The starting design was a 94-residue minibinder against a peptidoglycan-binding domain-containing protein from Streptomyces.

Target sequence, possibly a single domain of the protein: GSPSPSVSPSPGRSATSAGASTGSSAAGANEADDSRLVVPKTLRVGDDDPEVTELQLRLRQLGIYTGDIDQNFDDQVEQAVIVYQNTRGITKDKEEPGVYGLVTRQRLETETKEP

Starting binder: NSLEEALKIAKKNEDSDPDLVARIIDKVAKKIEEEFPDNERIRYLVENVFYLVRQIQDPDKSPGKIRQFMKMLINAFEHLIEVVEEVREEEEDD

Modelled complex:
């Protein structure tokens, strides 16, 4: 027993606090700094963009997108975005219906796995 | 297994009787919601289904829109069933 504050009443947990170090993940910090200048695109019907592919795949994970994975933000993508927004309480004061902006993207990326 | 039977009926009648399909899926989704009231994943999937049912039941929707929403509804319902069966299997792992 050390006389430090660690003598306070912690019942004998055999938890491996030595594994709490996160040093192995520090290598990515510079990459995050470079990307802070890049604003994710707002996507809407008519867009043909690689980011639409990711959107299509995430909407498919939720069972609400049935179209092709083809980078084309068409009516089917727009309708799936509207369904997502309505069922998650993303109202028009937060984001334009059918538009995949930062609010909708942040919620969808939290709920789905990266494809 | 009544979920797969409901899905088969829905797929069989998808084109010919959208109102029947919507009513069947609505009833099944309500029972699923009652069966799993605390499951957040199921709750969100059920909400997708309810929204789509309401779009199909809107008398002002064009036939083209009804067909679009019906495809989405069948897919959403199939996905909901898959998740329900997954959750039930987790509960049977005793």
């Amino acid at each position: 027993g050390s006389p430090s504050p660690s003598v306070s009443p912690s019942p004998g947990r055999s938890a491996t606090s030595a594994g709490a170090s996160t040093g192995s993940s520090a290598a990515g910090a510079n990459e995050a700094d470079d990307s802070r200048l890049v604003v994710p695109k707002t996507l809407r019907v008519g867009d043909d963009d690689p980011e639409v592919t990711e959107l299509q795949l995430r909407l498919r994970q939720l069972g609400i997108y049935t179209g092709d994975i083809d980078q084309n933000f068409d009516d089917q993508v727009e309708q799936a975005v509207i369904v997502y927004q309505n069922t998650r309480g993303i109202t028009k004061d937060k984001e334009e219906p059918g538009v995949y902006g930062l609010v909708t993207r942040q919620r969808l990326e939290t709920e789905t796995k990266e494809p | 297994n009544s979920l797969e039977e409901a899905l088969k009926i829905a797929k069989k009648n998808e084109d010919s009787d959208p109102d029947l399909v919507a009513r069947i899926i609505d009833k099944v989704a309500k029972k699923i919601e009652e069966e799993f009231p605390d499951n957040e994943r199921i709750r969100y999937l059920v909400e997708n289904v309810f929204y789509l049912v309401r779009q199909i039941q809107d008398p002002d929707k064009s036939p083209g829109k009804i067909r679009q929403f019906m495809k989405m509804l069948i897919n959403a319902f199939e996905h909901l069933i898959e998740v329900v069966e997954e959750v039930r299997e987790e509960e049977e792992d005793d």

All structures and binding outcomes described here were predicted by computation, and none was measured.

The binder met the target with its third and fourth helices. On helix 3, Y44 rested against target R88, N48 touched target I64 and hydrogen-bonded to T87 and R88, and Y51 lay across target V83, N86 and T87, hydrogen-bonding to N86. On helix 4, F69 met target Q79, and M72 covered target Q79, A80 and V83. Binder N75, A76 and H79 made hydrogen bonds to the target backbone at Q61 and G63, where a helix gives way to a loop. All changes below are in the binder.

## Round 1

All told, the Y44W+N48L+Y51V+K71A variant was predicted to bind more weakly than the starting design. It had no reliable placement on the target, so its new contacts were unknown. Losing the hydrogen-bonding groups of binder N48 and Y51 may have contributed.

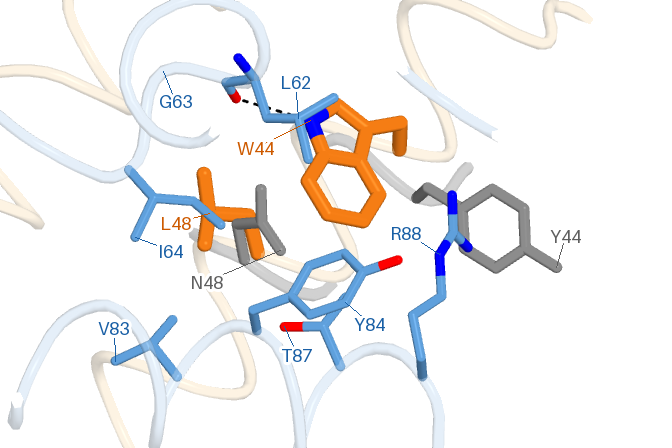
Y44W and N48L near target I64, T87 and R88, with old side chains gray, new ones orange and target residues blue. Here and below, any dashes link polar atoms that lie close in one sampled model; a bond that most other predictions lack is treated as absent in the text.

## Round 2

The complex with the Y51F+L52Y+F69M+N75Q variant was modelled as far less tight than the starting complex, and its geometry was uncertain. Phenylalanine lacks the hydroxyl that binder Y51 could offer target N86, while tyrosine at 52 added bulk near target V83. No single change could be blamed.

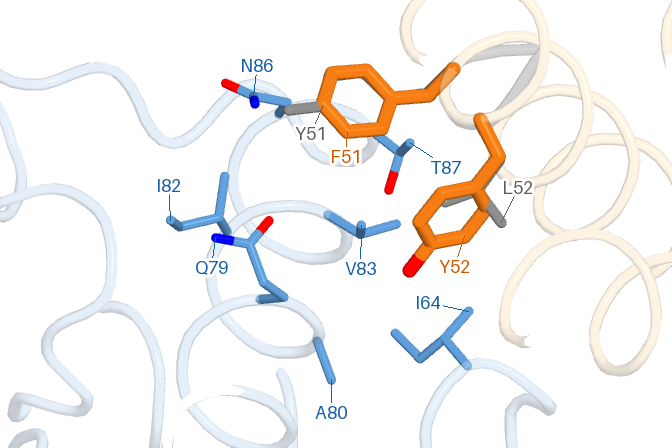
Y51F and L52Y, overlaid on the earlier design's pose, near target V83, N86 and T87.

## Round 3

The A10V+F69Y changes hurt predicted binding. Binder A10 had made no lasting target contact, and F69 had leaned on target Q79. The variant could not be placed with confidence, and the old contacts did not explain the loss.

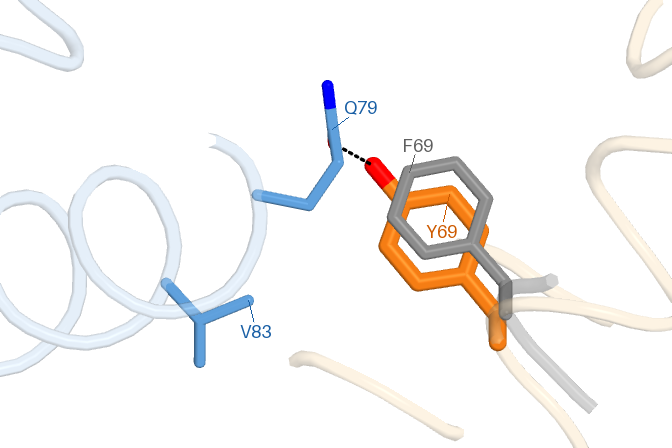
F69Y beside target Q79 and V83.

## Round 4

Overall, the N75L+H79Q variant was computed to bind more weakly than the starting design. Binder N75 and H79 had hydrogen-bonded to the backbone of target G63 and Q61, respectively. A leucine side chain cannot make such a bond, a plausible cost, although no dependable structure emerged to check this.

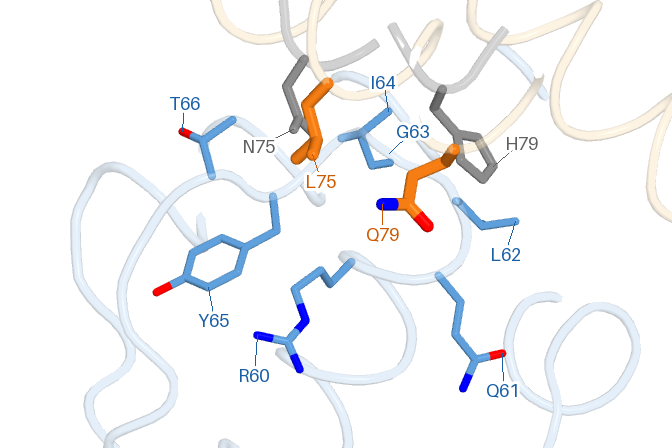
N75L and H79Q near target Q61, G63 and T66.

## Round 5

The target was predicted to hold the Q68V+F69H variant far less tightly than the starting design. Binder Q68 had no persistent contact, while histidine put a more polar ring where F69 had met target Q79. Valine also suits helices poorly, but with the binding mode unresolved, the cause stayed open.

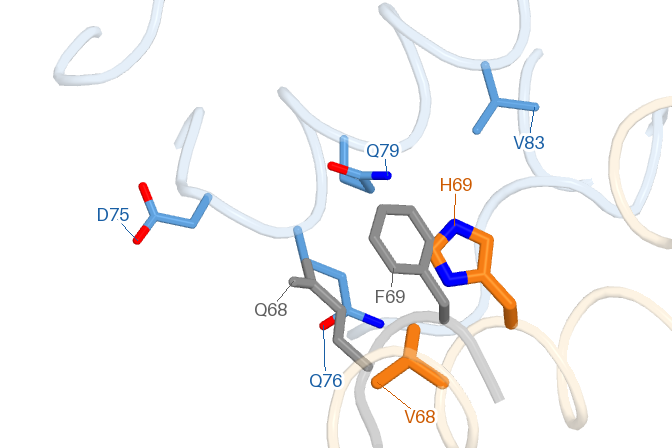
F69H and Q68V near target Q76, Q79 and V83.

## Round 6

The Y44Q+E47L+Y51K+L52F changes badly hurt modelled binding. They removed the aromatic rings that had lain against target R88 and across V83, N86 and T87. Flexible polar side chains may have covered these surfaces poorly, though the variant's position was too uncertain to tell.

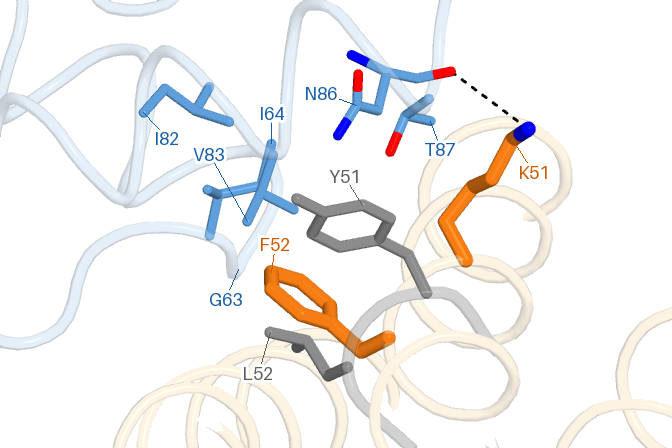
Y51K and L52F near target V83, N86 and T87.

## Round 7

On the whole, the Y51W+K71R variant was expected to bind far more weakly than the starting design, which remained the best design so far. Binder K71 had only grazed target T66, whereas Y51 had a broad contact and a hydrogen bond to target N86. That made tryptophan the likelier cause, but no trustworthy pose was available to confirm it.

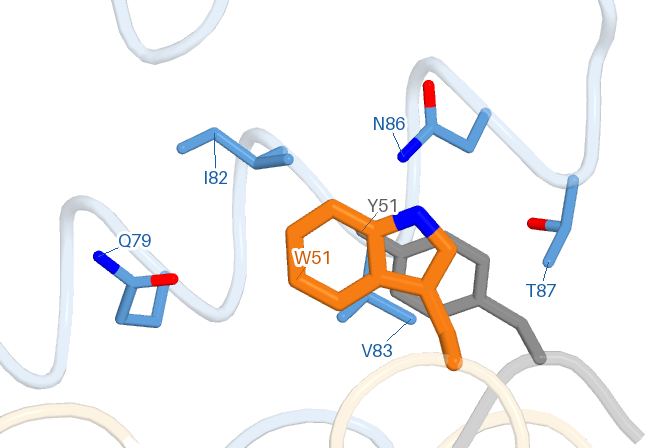
Y51W near target V83, N86 and T87.

## Round 8

The complex with the L7Y+N48I variant was predicted to be tighter than the starting complex, and both changes were carried forward. Binder I48 gave up asparagine's hydrogen bonds to target T87 and R88 and nestled against L62, I64 and T87. Target R88 gained other partners: a salt bridge with binder E47 and a hydrogen bond with the backbone of binder Y44.

A nonpolar side chain probably suited this largely hydrophobic patch. Binder position 7 had no regular target contact before or after, though its effect was not tested separately.

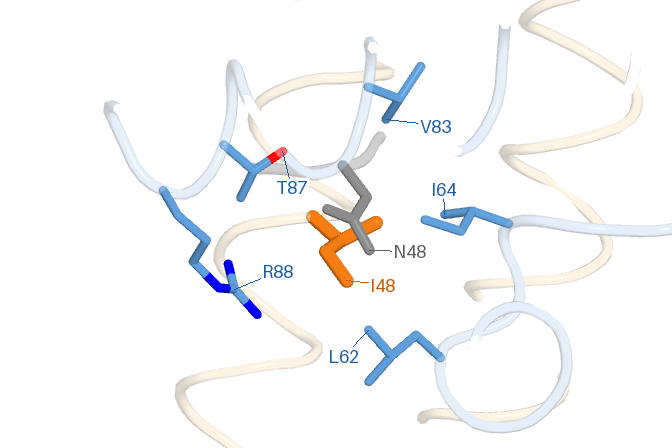
N48I among target L62, I64, T87 and R88.

## Round 9

The Y44Q+Y51S+M72I+A76D changes greatly hurt computed binding relative to the round 8 design. No convincing bound arrangement was found. Serine probably forfeited much of binder Y51's contact with target V83 and N86, and isoleucine may have lacked M72's reach to target I64, A80 and V83. Aspartate added a charge where the binder backbone had bonded to target G63.

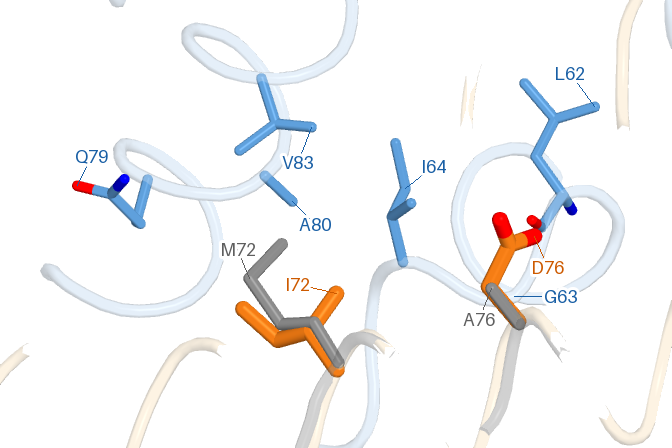
M72I and A76D, overlaid on the earlier design's pose, near target G63, I64, A80 and V83.

## Round 10

All told, the N39E+Y44L variant was predicted to bind far more strongly than the best design so far, and it took that place. Binder Y44 had touched target E111 and bonded through its backbone to R88. L44 lost that bond but fitted against target L62, R88 and E111, plausibly extending the hydrophobic contact made by binder I48.

Binder H79 also gained contact with target G63. E39, in a binder loop, had no stable target contact, as with N39 before it, so leucine was the likelier but unproven source of the gain.

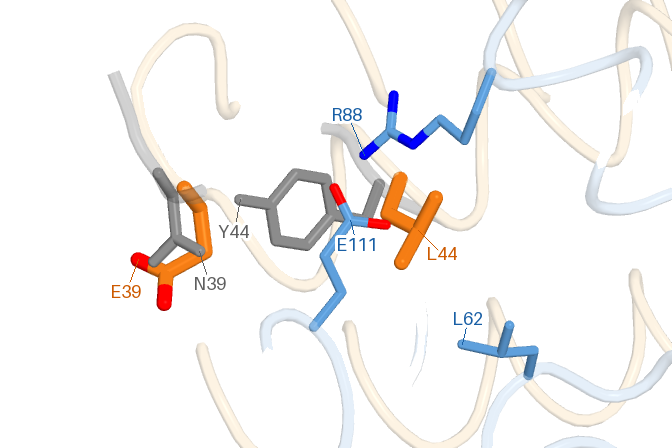
Y44L and N39E, with target L62, R88 and E111.

## Round 11

The modelled complex with the D26Y+I42V+A76T+H79V variant was tighter than that of the best design so far, and all four changes were kept. Binder A76 had made a backbone hydrogen bond with target G63; T76 sat against G63 and bonded to the backbone of both L62 and G63. Threonine's small polar side chain seemed well matched to this exposed main chain.

Binder V79 lost histidine's bond to target Q61 and only skimmed the surface. Binder N75 gained contact with target G63, while binder I48 lost target I64. Binder positions 26 and 42 stayed off the interface, and no change was tested alone.

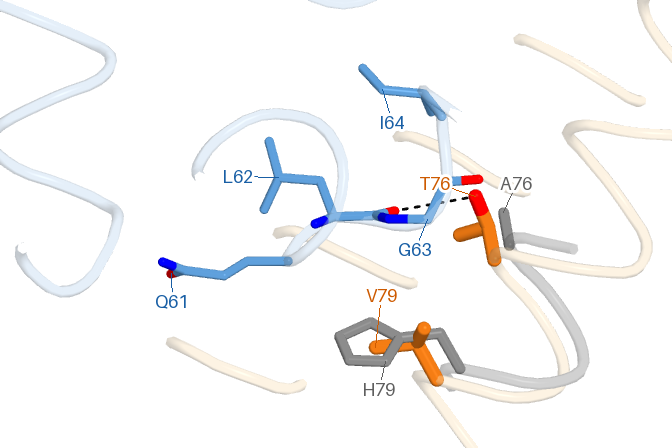
A76T and H79V along target Q61, L62, G63 and I64.

## Round 12

The L44E+T76L changes sharply hurt predicted binding compared with the round 11 design. Binder E44 regained the backbone bond to target R88, but lost target L62 and brought a negative charge close to target E111. Binder L76 still touched target G63, without threonine's hydrogen bonds. Repulsion and lost bonds probably outweighed the contacts gained by binder I48 and Y51.

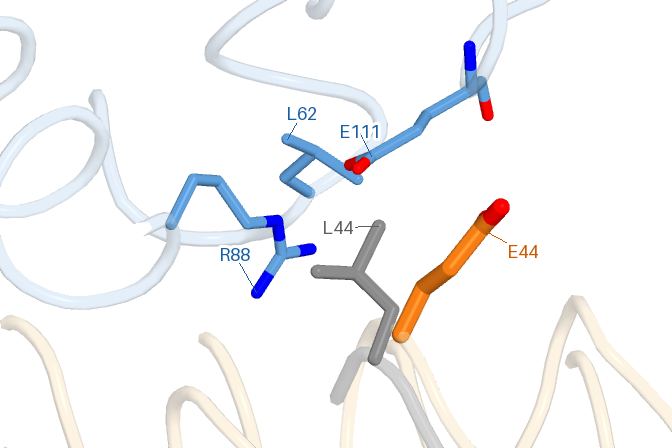
L44E beside target L62, R88 and E111.

## Round 13

Overall, the F69I+V79Y variant was computed to bind far more weakly than the best design so far. Binder F69 had merely brushed target V83, and I69 made no consistent contact. Binder Y79 leaned on target Q61, which valine had hardly reached. These modest differences did not explain so large a loss.

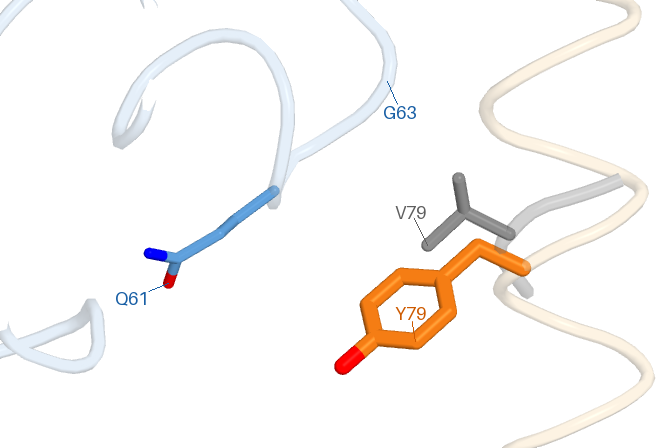
V79Y beside target Q61 and G63.

## Round 14

The complex with the L44D+I48L variant was predicted to be less tight than that of the best design so far. Binder L48 kept contact with target L62 and T87 and added I64. Binder D44 bonded through its backbone to target R88 but, like glutamate earlier, lost target L62 and sat near the like charge of E111. Aspartate therefore seemed the more probable liability.

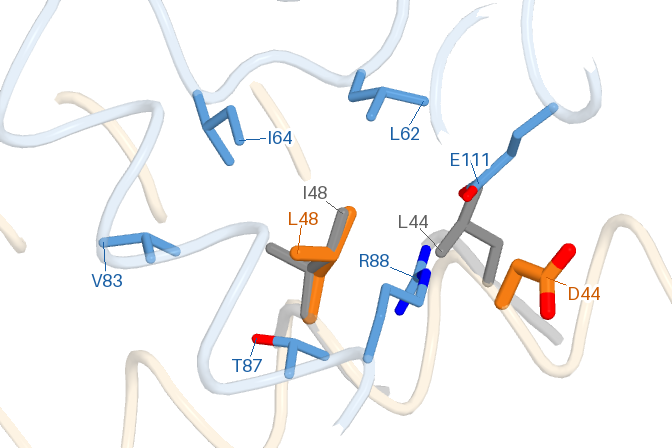
I48L and L44D near target L62, I64, T87, R88 and E111.

## Round 15

The E47R+I48N+Y51W+Q68F changes severely hurt modelled binding. Binder R47 bonded to the backbone of target T87, but replaced a salt bridge with a positive charge near target R88 and R107. Binder N48 recovered its hydrogen bonds to target T87 and R88, while binder W51 lacked tyrosine's bond to target N86. Binder F68 met target Q79, as glutamine had.

Binder L44 also lost target L62 and R88, and binder L52 lost target V83. Repulsion and reduced hydrophobic contact may both have mattered.

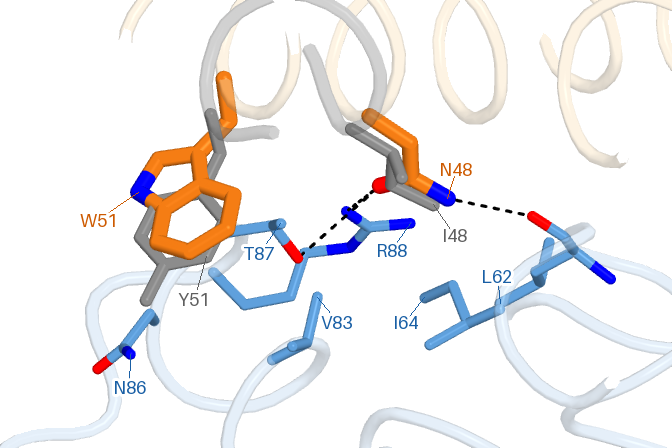
I48N and Y51W near target L62, V83, N86, T87 and R88.

## Round 16

Taken as a whole, the L44F+E47T+Q68N+M72Q variant was expected to bind far more weakly than the best design so far. Its placement was unreliable, leaving only the old contacts as a guide. Threonine could not preserve the salt bridge to target R88, and glutamine put a polar group where binder M72 had covered target I64 and V83.

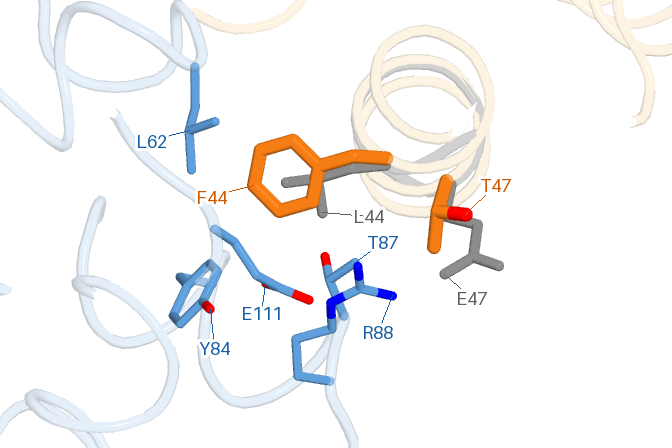
L44F and E47T, overlaid on the earlier design's pose, near target L62, R88 and E111.

## Round 17

The target was predicted to hold the T76M+E85K variant far less tightly than the best design so far. Binder M76, like leucine earlier, touched target G63 but lost the hydrogen bonds to the L62 and G63 backbone. Binder V79 gained contact with target G63, and binder I48 lost target T87. Binder position 85 stayed off the interface, which pointed to methionine without excluding an effect of the charge reversal.

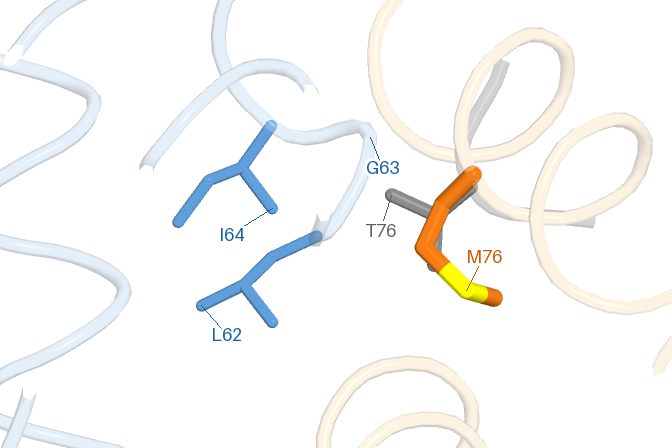
T76M beside target L62, G63 and I64.

## The final design

The round 11 design was the best overall, with far better predicted binding than the start. It carried L7Y+D26Y+N39E+I42V+Y44L+N48I+A76T+H79V.

Final binder: NSLEEAYKIAKKNEDSDPDLVARIIYKVAKKIEEEFPDEERVRLLVEIVFYLVRQIQDPDKSPGKIRQFMKMLINTFEVLIEVVEEVREEEEDD

Its interface was modelled with confidence and still ran along binder helices 3 and 4.

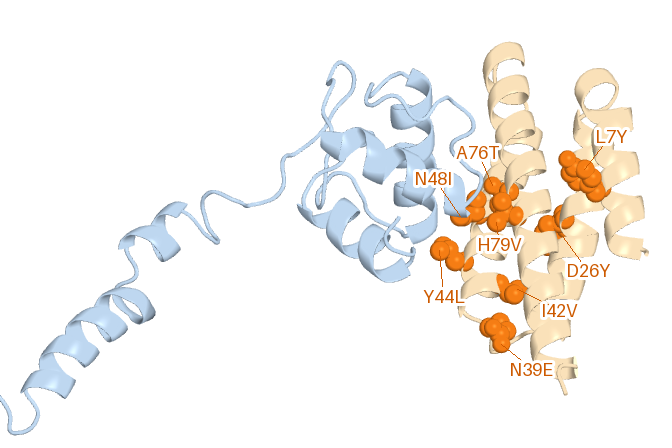
The whole final complex, with the target pale blue, the binder pale orange and side chains that differ from the start as orange spheres.

## What this target wants

On binder helix 3, the predictions favored aliphatic side chains, L44 and I48, gathered with L45 around target L62. They also favored an acid at binder 47 to pair with target R88, and tyrosine at binder 51 to cover target V83 and hydrogen-bond to N86.

On helix 4, the favored design had the flexible, nonpolar M72 against target I64 and V83, and polar K65 and Q68 at target Q79. Its compact hydrogen-bonding residues N75 and T76 engaged the target backbone around G63.

The predictions argued against an acid at binder 44 near target E111, a positive charge at binder 47, long nonpolar side chains at binder 76, and replacing binder Y51. Every variant that replaced binder F69 also fared worse, although its final contact was light. Because changes always came in groups, each of these preferences remained an inference.